# A nanobody against a helical face of Propionivibrio lysozyme

An exposed isoleucine sat in the middle of this site, on a helix with a proline and acidic residues toward one end and a serine and an alanine toward the other. The target was a lysozyme from Propionivibrio, possibly just one domain of it, and the binder was a 118-residue nanobody. All structures and binding effects here are computational predictions, not laboratory measurements.

Target sequence: MLLARDLEPLEIYLSAVFPDLTQNEFDALASFCFNVGLRAFETSTMFRMLKAGDKTGAANEFGRWIHGGGKELPGLVRRRADERDLFLGR

Starting nanobody: QVQLQESGGGLVQAGGSLRLSCAGSGRSISTLAMAWFRQAPGKEREFVSSISGSNGATVYRDSVKGRFTIARDNAANAVYLQMNSLKPEDTAVYYCAAQDRRSFKIYWGQGTQVTVSS

Co-folded model of the target and the binder:
């Protein structure tokens, strides 16, 4: 169960690293970072694309983060699709 | 508006400890998200740790987990970073940051130098 205030510590991080995010982009990334962890996010292709200003490329990376224990997890597939849609303002 | 002032930096041998302080003035920081960032020469500023203003939840960069502890002291209008088992790679200028809940505005301190010698 995620509450908005559970994401607050990650929000200051995202605001500092990516000051030009829209609210939707910010919320999607906070949800993603909470789920995958900060180290995984910072070493990801998504992070590199965001640093380079390639938001479209970054959005397409959400769908790659769907595995647990070596298998695709339907819950993660759904979550990543929702996060991508939120990021894109859909 | 809030002003932030860091203190407690210095030179320390590897394996040693330091405690950084971040004092707030101008307003209470008790409800603000607070964070420590650091920047080593030639590197981008990086997140170290944060603490929630609403429930005290904390996040740590993996490389500092178990060695660093962020703590809030509302009576002193301050946050602290206790740094134990320091390593040369912890050498950086450490910055305190504050963010009002649901705001994109971040208030930054001026930084305090931490140097860890081998």
């Amino acid at each position: 169960m995620l509450l908005a205030r559970d994401l607050e510590p990650l929000e200051i991080y995202l605001s500092a690293v990516f000051p030009d995010l829209t609210q939707n982009e910010f919320d999607a990334l906070a949800s993603f970072c909470f789920n995958v962890g900060l180290r995984a996010f910072e070493t990801s292709t998504m992070f590199r694309m965001l640093k380079a200003g390639d938001k479209t490329g970054a959005a397409n990376e959400f769908g790659r983060w769907i595995h647990g224990g070596g298998k695709e997890l339907p819950g993660l597939v759904r979550r990543r699709a929702d996060e991508r849609d939120l990021f894109l303002g859909r | 508006q809030v002003q932030l002032q860091e203190s407690g930096g210095g030179l320390v041998q590897a394996g040693g400890s330091l405690r950084l302080s971040c004092a707030g003035s101008g307003r209470s920081i008790s409800t603000l998200a607070m964070a420590w960032f650091r920047q080593a020469p030639g590197k981008e500023r990086e997140f170290v740790s944060s603490i929630s203003g609403s429930n005290g939840a904390t996040v740590y960069r993996d490389s500092v987990k178990g060695r660093f502890t962020i703590a809030r002291d509302n009576a002193a209008n301050a946050v602290y970073l206790q740094m134990n088992s320091l390593k040369p790679e912890d050498t950086a200028v450490y910055y305190c940051a504050a963010q009002d809940r649901r705001s994109f505005k971040i208030y930054w301190g001026q930084g305090t130098q931490v140097t860890v010698s081998s």

Numbering runs sequentially along each chain, not by an antibody scheme. Mutations always belong to the nanobody, and the residues they contact belong to the target. Each step was compared with the parent sequence, meaning the best design up to then.

## Around the target's I12 and P9

Step 1 was A97F+Q99I in CDR3. A97 had only grazed the target's I12, while Q99 lay against I12 and hydrogen-bonded to its backbone and to S15. The pair was predicted to weaken binding greatly. No reliable complex emerged, perhaps because the ring crowded I12 or because isoleucine could not replace the hydrogen bonds.

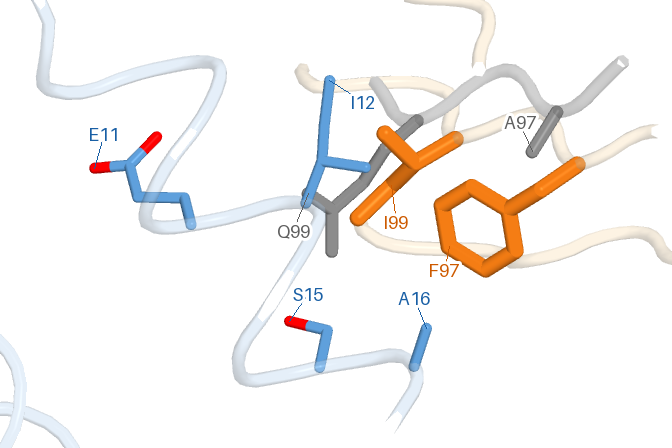
A97F and Q99I near the target's E11, I12, S15 and A16, with old side chains gray, new ones orange and target residues blue. Each close-up shows one of several predicted models, with close polar atoms joined by dashes; some don't hold up in repeat predictions, and the text doesn't count them.

In step 2, A35P+S52V replaced a CDR1 alanine resting on I12 and a CDR2 serine that hydrogen-bonded to E8 and touched P9. This variant was predicted to bind far more weakly, and its placement was uncertain. Proline can disrupt a strand, and valine has no hydroxyl to offer E8.

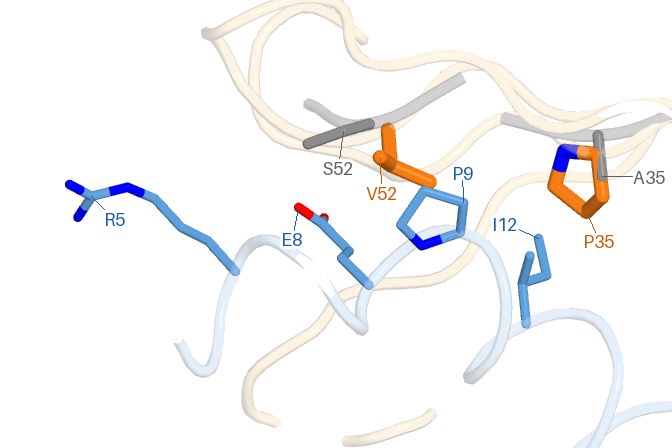
A35P and S52V, laid onto the earlier pose, near the target's R5, E8, P9 and I12.

Step 3, S52F+I106A, changed the same serine along with a CDR3 isoleucine covering S15 and A16. It was computed to be very unfavorable, with no dependable pose. Phenylalanine may have been too large beside P9, and alanine too small to cover the helix.

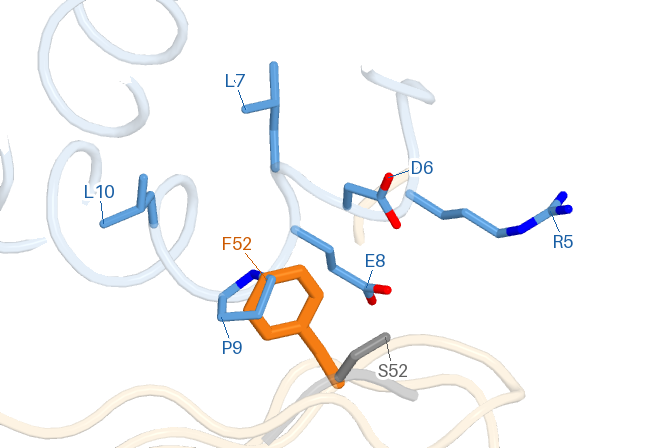
S52F, laid onto the earlier pose, beside target residues R5 through L10.

## The two ends of the site

Step 4 combined S54L+F104I. In CDR2, S54 had touched R5 and bonded to E8 through both side chain and backbone; in CDR3, F104 lay on Q23 and F26. Predicted binding was about the same. L54 rested on D6 and E8, I104 kept F26 and made a backbone hydrogen bond to S15, and the nanobody's A33 reached I12. The new contacts may have offset the lost ones, but the parent sequence stayed.

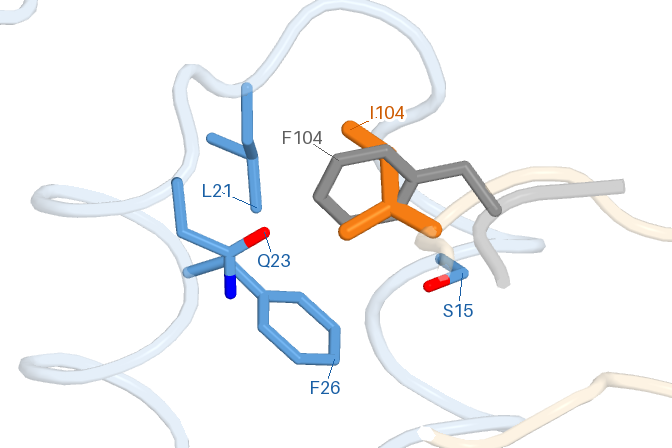
F104I with the target's S15, L21, Q23 and F26.

Step 5, A57S+A97L, changed two alanines that merely brushed the target, A57 at P9 and A97 at I12. The result was predicted to bind more tightly and became the parent sequence. L97 now packed against I12, whereas S57 only skimmed D6 and P9. The nanobody's A33, F37 and R101 gained contact with I12, V17 and E8, respectively, while F104 left Q23 and I106 left A16. Better burial of I12 was a plausible cause, though neither mutation was tested alone.

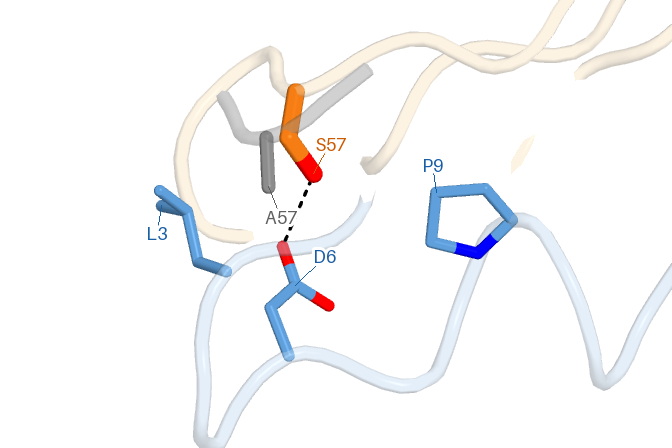
A57S near the target's L3, D6 and P9.

## CDR2 beside the target's D6 and E8

Step 6 was S54L+N55D, at residues hydrogen-bonded to E8 and D6, respectively. It was predicted to diminish binding sharply and gave no trustworthy pose. Since S54L had been tolerated in step 4, suspicion fell on the new aspartate, a negative charge facing an acidic patch.

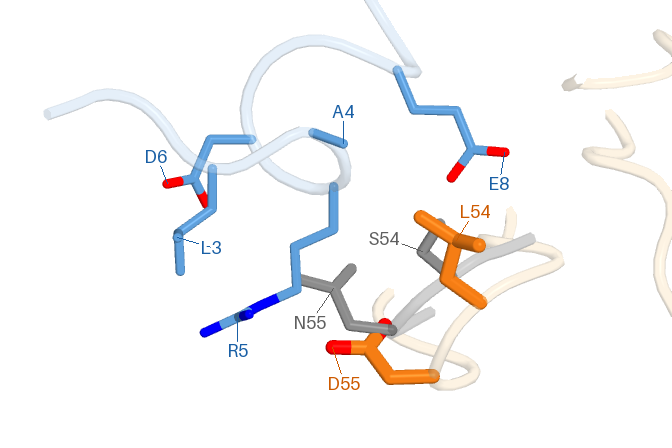
S54L and N55D near the target's L3, A4, R5, D6 and E8.

In step 7, N55D+T58V again replaced the asparagine bonded to D6, this time with a change at a threonine that had no steady target contact. Binding was predicted to be much weaker, and the complex was again unresolved. This fit repulsion from D6, although valine could also have disturbed the loop.

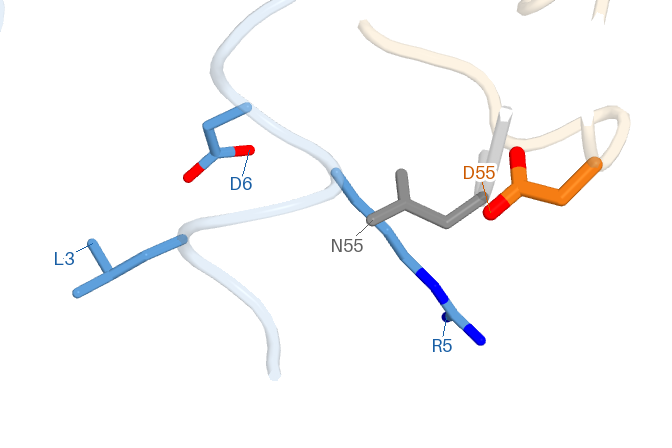
N55D beside the target's L3, R5 and D6.

Step 8 introduced G53D+F104V. The backbone of G53 had bonded to E8, and F104 by then lay on E11 and F26. The combination was computed to be highly unfavorable, leaving no credible pose. Other replacements at 104 were tolerated, so an aspartate next to E8 seemed the likelier problem.

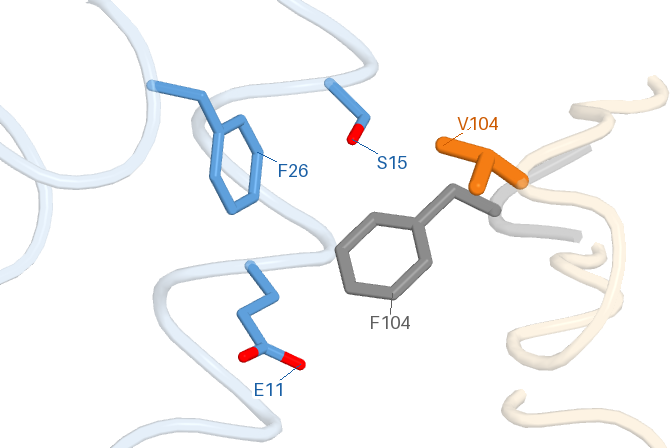
F104V near the target's E11, S15 and F26.

For step 9, N55Y+S57R enlarged the asparagine bonded to D6 and the serine skimming D6 and P9. It was predicted to weaken binding substantially. Y55 packed on and hydrogen-bonded to R5 instead, R57 lay on D6 and P9 without a salt bridge, and the nanobody's S52 lost its bond to E8. The bulky side chains may have displaced better polar contacts.

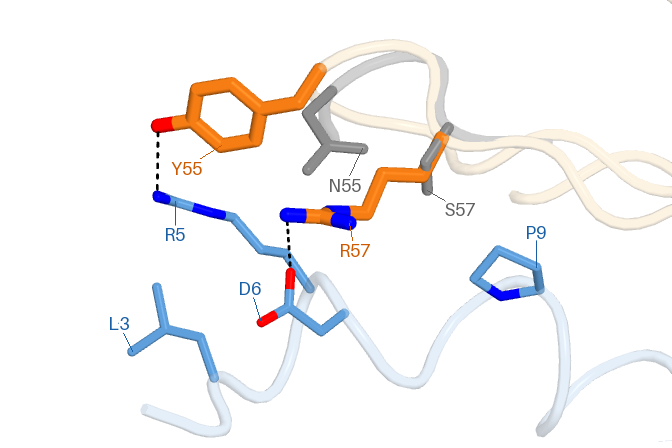
N55Y and S57R with the target's L3, R5, D6 and P9.

Step 10, S54Q+F104N, exchanged the serine bonded to E8 and the ring on E11 and F26. Predicted binding hardly moved, and the parent sequence was kept. Q54 preserved the hydrogen bond and packed on E8, as A33 now did too, while N104 barely reached Q23. The ring at 104 therefore looked dispensable, unless those gains masked its loss.

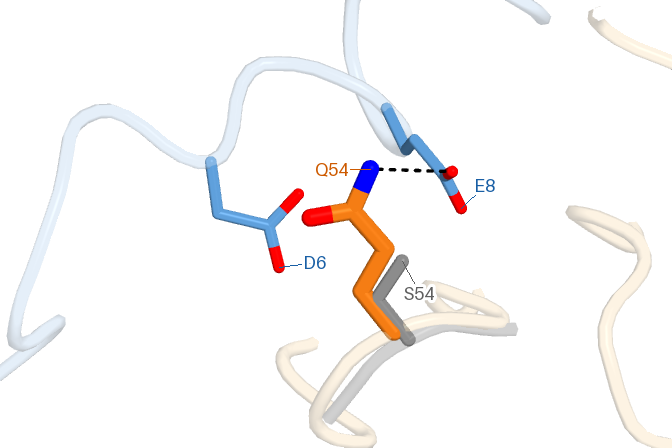
S54Q beside the target's D6 and E8.

Step 11 was S52I+V59L. Both old residues touched P9, and S52 also lay against E8 and bonded to it. The variant was predicted to bind much more weakly and could not be placed reliably. The space around P9 may have been too tight for larger side chains.

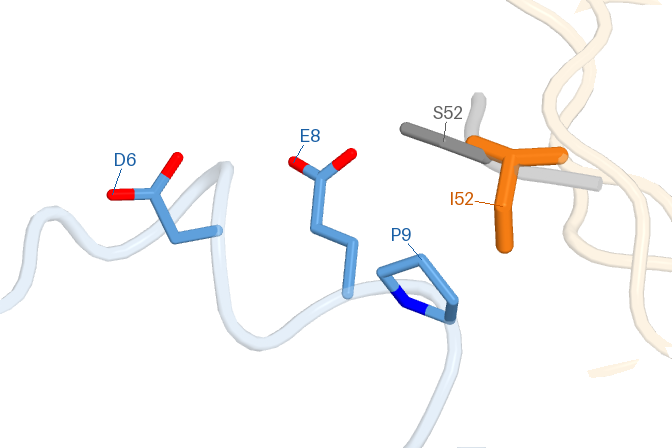
S52I near the target's D6, E8 and P9.

## Along the helix from E8 to A16

In step 12, A33Y+F104E replaced a CDR1 alanine on I12 and the phenylalanine on E11 and F26. This was computed to be strongly unfavorable, with no convincing pose. Tyrosine might have collided with the helix, and glutamate might have been repelled by E11.

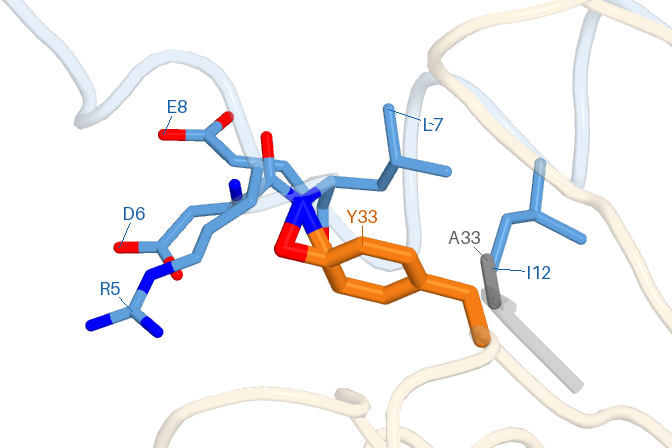
A33Y near target residues R5 through E8 and I12.

Step 13 paired G53S+I106L. G53 had bonded to E8 through its backbone alone, and I106 touched only S15. The pair was predicted to boost binding greatly and was carried forward in the parent sequence. S53 added a side-chain hydrogen bond to E8, and L106 covered both S15 and A16. The nanobody's S52 and S54 gave up their bonds to E8, with S54 turning to D6, and Q99 lost its bond to the I12 backbone. Meanwhile V59 reached L10 and R101 formed a salt bridge with E11. Both the added hydroxyl and leucine's different branching could have helped.

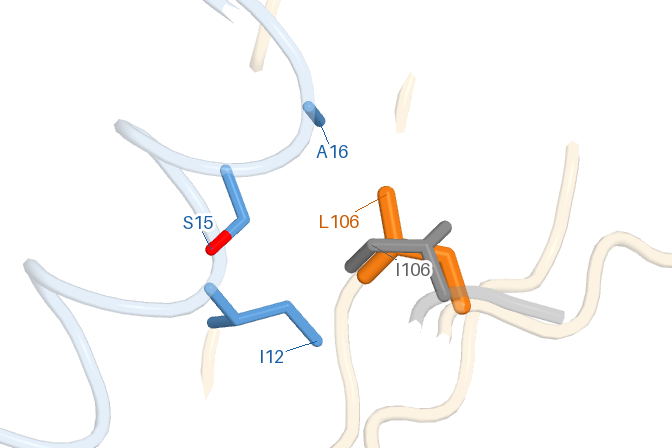
I106L against the target's I12, S15 and A16.

Step 14, A35L+R101S, changed an alanine on I12 and the CDR3 arginine that formed salt bridges with E8 and E11. It was predicted to diminish binding severely, and no pose was dependable. Lost charge pairing, crowding at I12, or both could explain that.

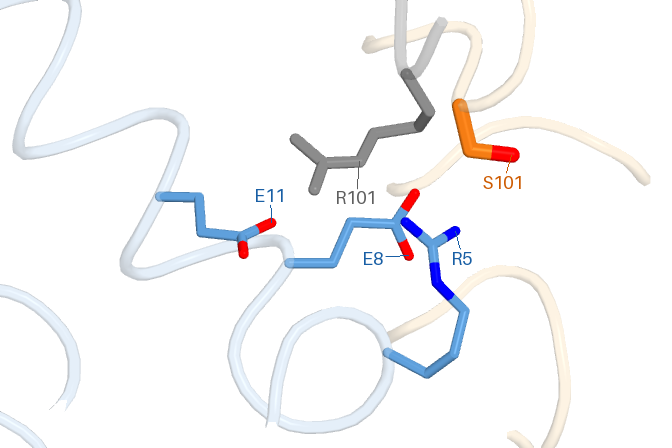
R101S near the target's R5, E8 and E11.

Step 15 made A33L+Q99F. Both old residues lay on I12, and Q99 also bonded to S15. Binding was predicted to be far weaker. The nanobody adopted a different pose, with L33 on Y13 and F99 on P9, Y13 and L38, suggesting that the original arrangement had no room for the extra bulk.

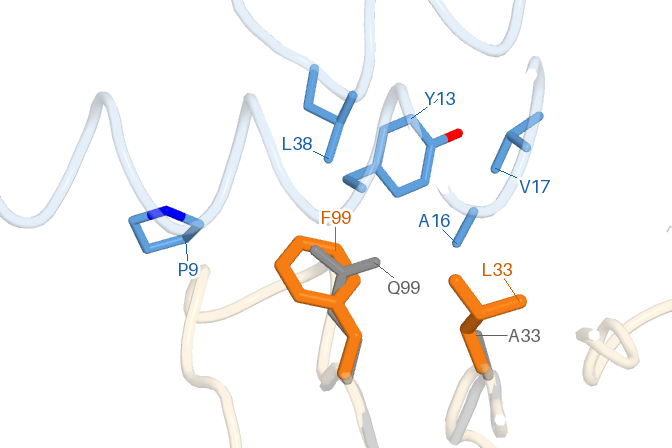
A33L and Q99F, with the old binder laid onto the new pose, near the target's P9, Y13, A16, V17 and L38.

In step 16, S53G+Q99M removed the hydroxyl bonded to E8 and the amide that touched I12 and bonded to S15. This was predicted to weaken binding, though less drastically. G53 kept only its backbone bond, and M99 packed on E11 and I12 without bonding to S15. The nanobody's S52 traded packing on E8 for a hydrogen bond, and S57 lost a bond to D6. The added packing apparently did not repay the lost polar contacts.

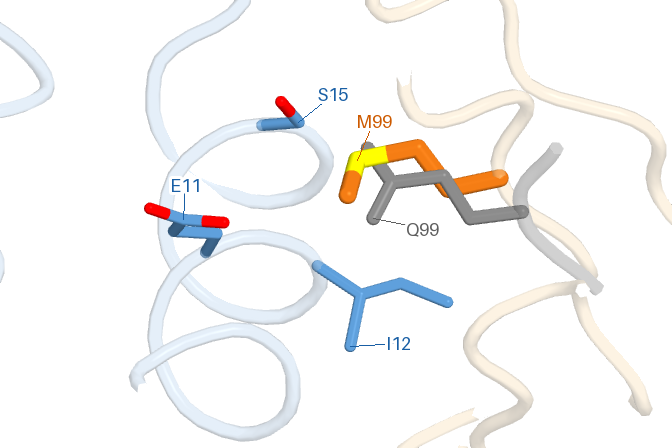
Q99M with the target's E11, I12 and S15.

Step 17 was S52K+R101N. S52 now bonded to D6 and lay on E8 and P9, while R101 bridged E8 and E11. The change was computed to be very unfavorable and left the pose undetermined. A lysine at the seemingly cramped position 52 evidently could not substitute for the arginine's charge.

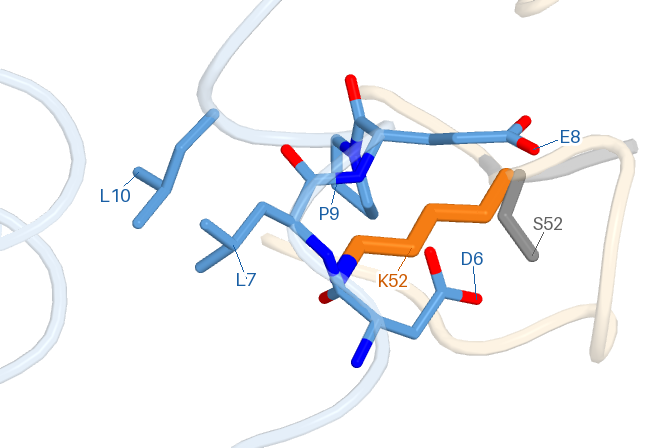
S52K, laid onto the earlier pose, beside target residues D6 through L10.

Step 18, S53R+L106Q, replaced the serine bonded to E8 and the leucine over S15 and A16. The variant was predicted to bind much more weakly. R53 did form a salt bridge with E8, but the nanobody's S54, N55 and S57 all lost contacts with D6, and Q106 kept only A16. The salt bridge probably could not offset a disturbed loop and poorer nonpolar cover.

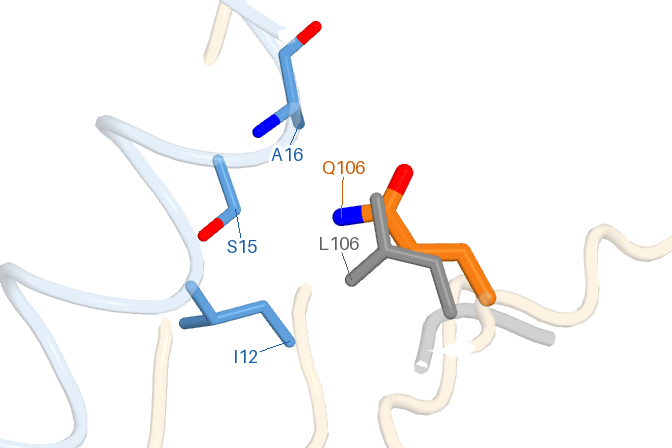
L106Q near the target's I12, S15 and A16.

Step 19 applied L97R+L106F to the leucines on I12 and on S15 and A16. It was predicted to weaken binding markedly, with no reliable complex. Burying a charge against I12 was likely costly, and the ring may have fit poorly.

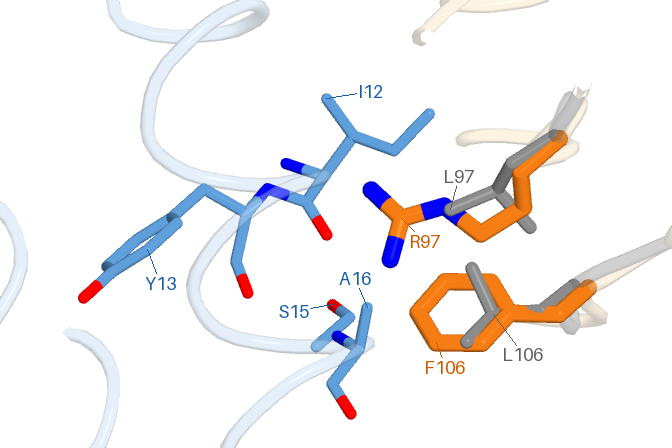
L97R and L106F, laid onto the earlier pose, near the target's I12, Y13, S15 and A16.

## What this target wants from a binder

The best design came from step 13 and carried G53S+A57S+A97L+I106L. It was predicted to bind far more tightly than the starting nanobody, with a confidently modelled interface.

Final nanobody: QVQLQESGGGLVQAGGSLRLSCAGSGRSISTLAMAWFRQAPGKEREFVSSISSSNGSTVYRDSVKGRFTIARDNAANAVYLQMNSLKPEDTAVYYCLAQDRRSFKLYWGQGTQVTVSS

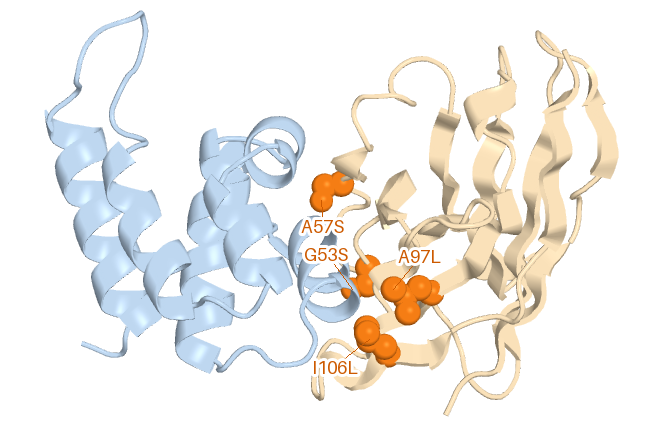
The final complex, with the target pale blue, the nanobody pale orange and side chains that differ from the start as orange spheres.

Because mutations always came in pairs, single-position preferences remain inferences. The predictions favored a snug cover for the target's I12: alanines at nanobody positions 33 and 35, leucine at 97, and glutamine at 99, which also bonded to S15. Leucine at 106 suited S15 and A16, while position 104 was more forgiving.

At the target's acidic end, they favored small, neutral hydrogen-bonding residues in CDR2, with S52, S54 and S57 bonding to D6 and S53 to E8, plus R101 bridging E8 and E11. The framework contributed too, though it was not tested at these contacts: F37 and W108 lay on the target's A16, F47 on Y13 and L38, and E44, R61 and D62 paired with the target's K51, E42 and R39.

The predictions argued against new acids facing D6 or E8, anything larger than serine at 52, aromatic bulk or charge against I12, and removing R101. An added contact was not enough when it came with the loss of the small polar ones around it.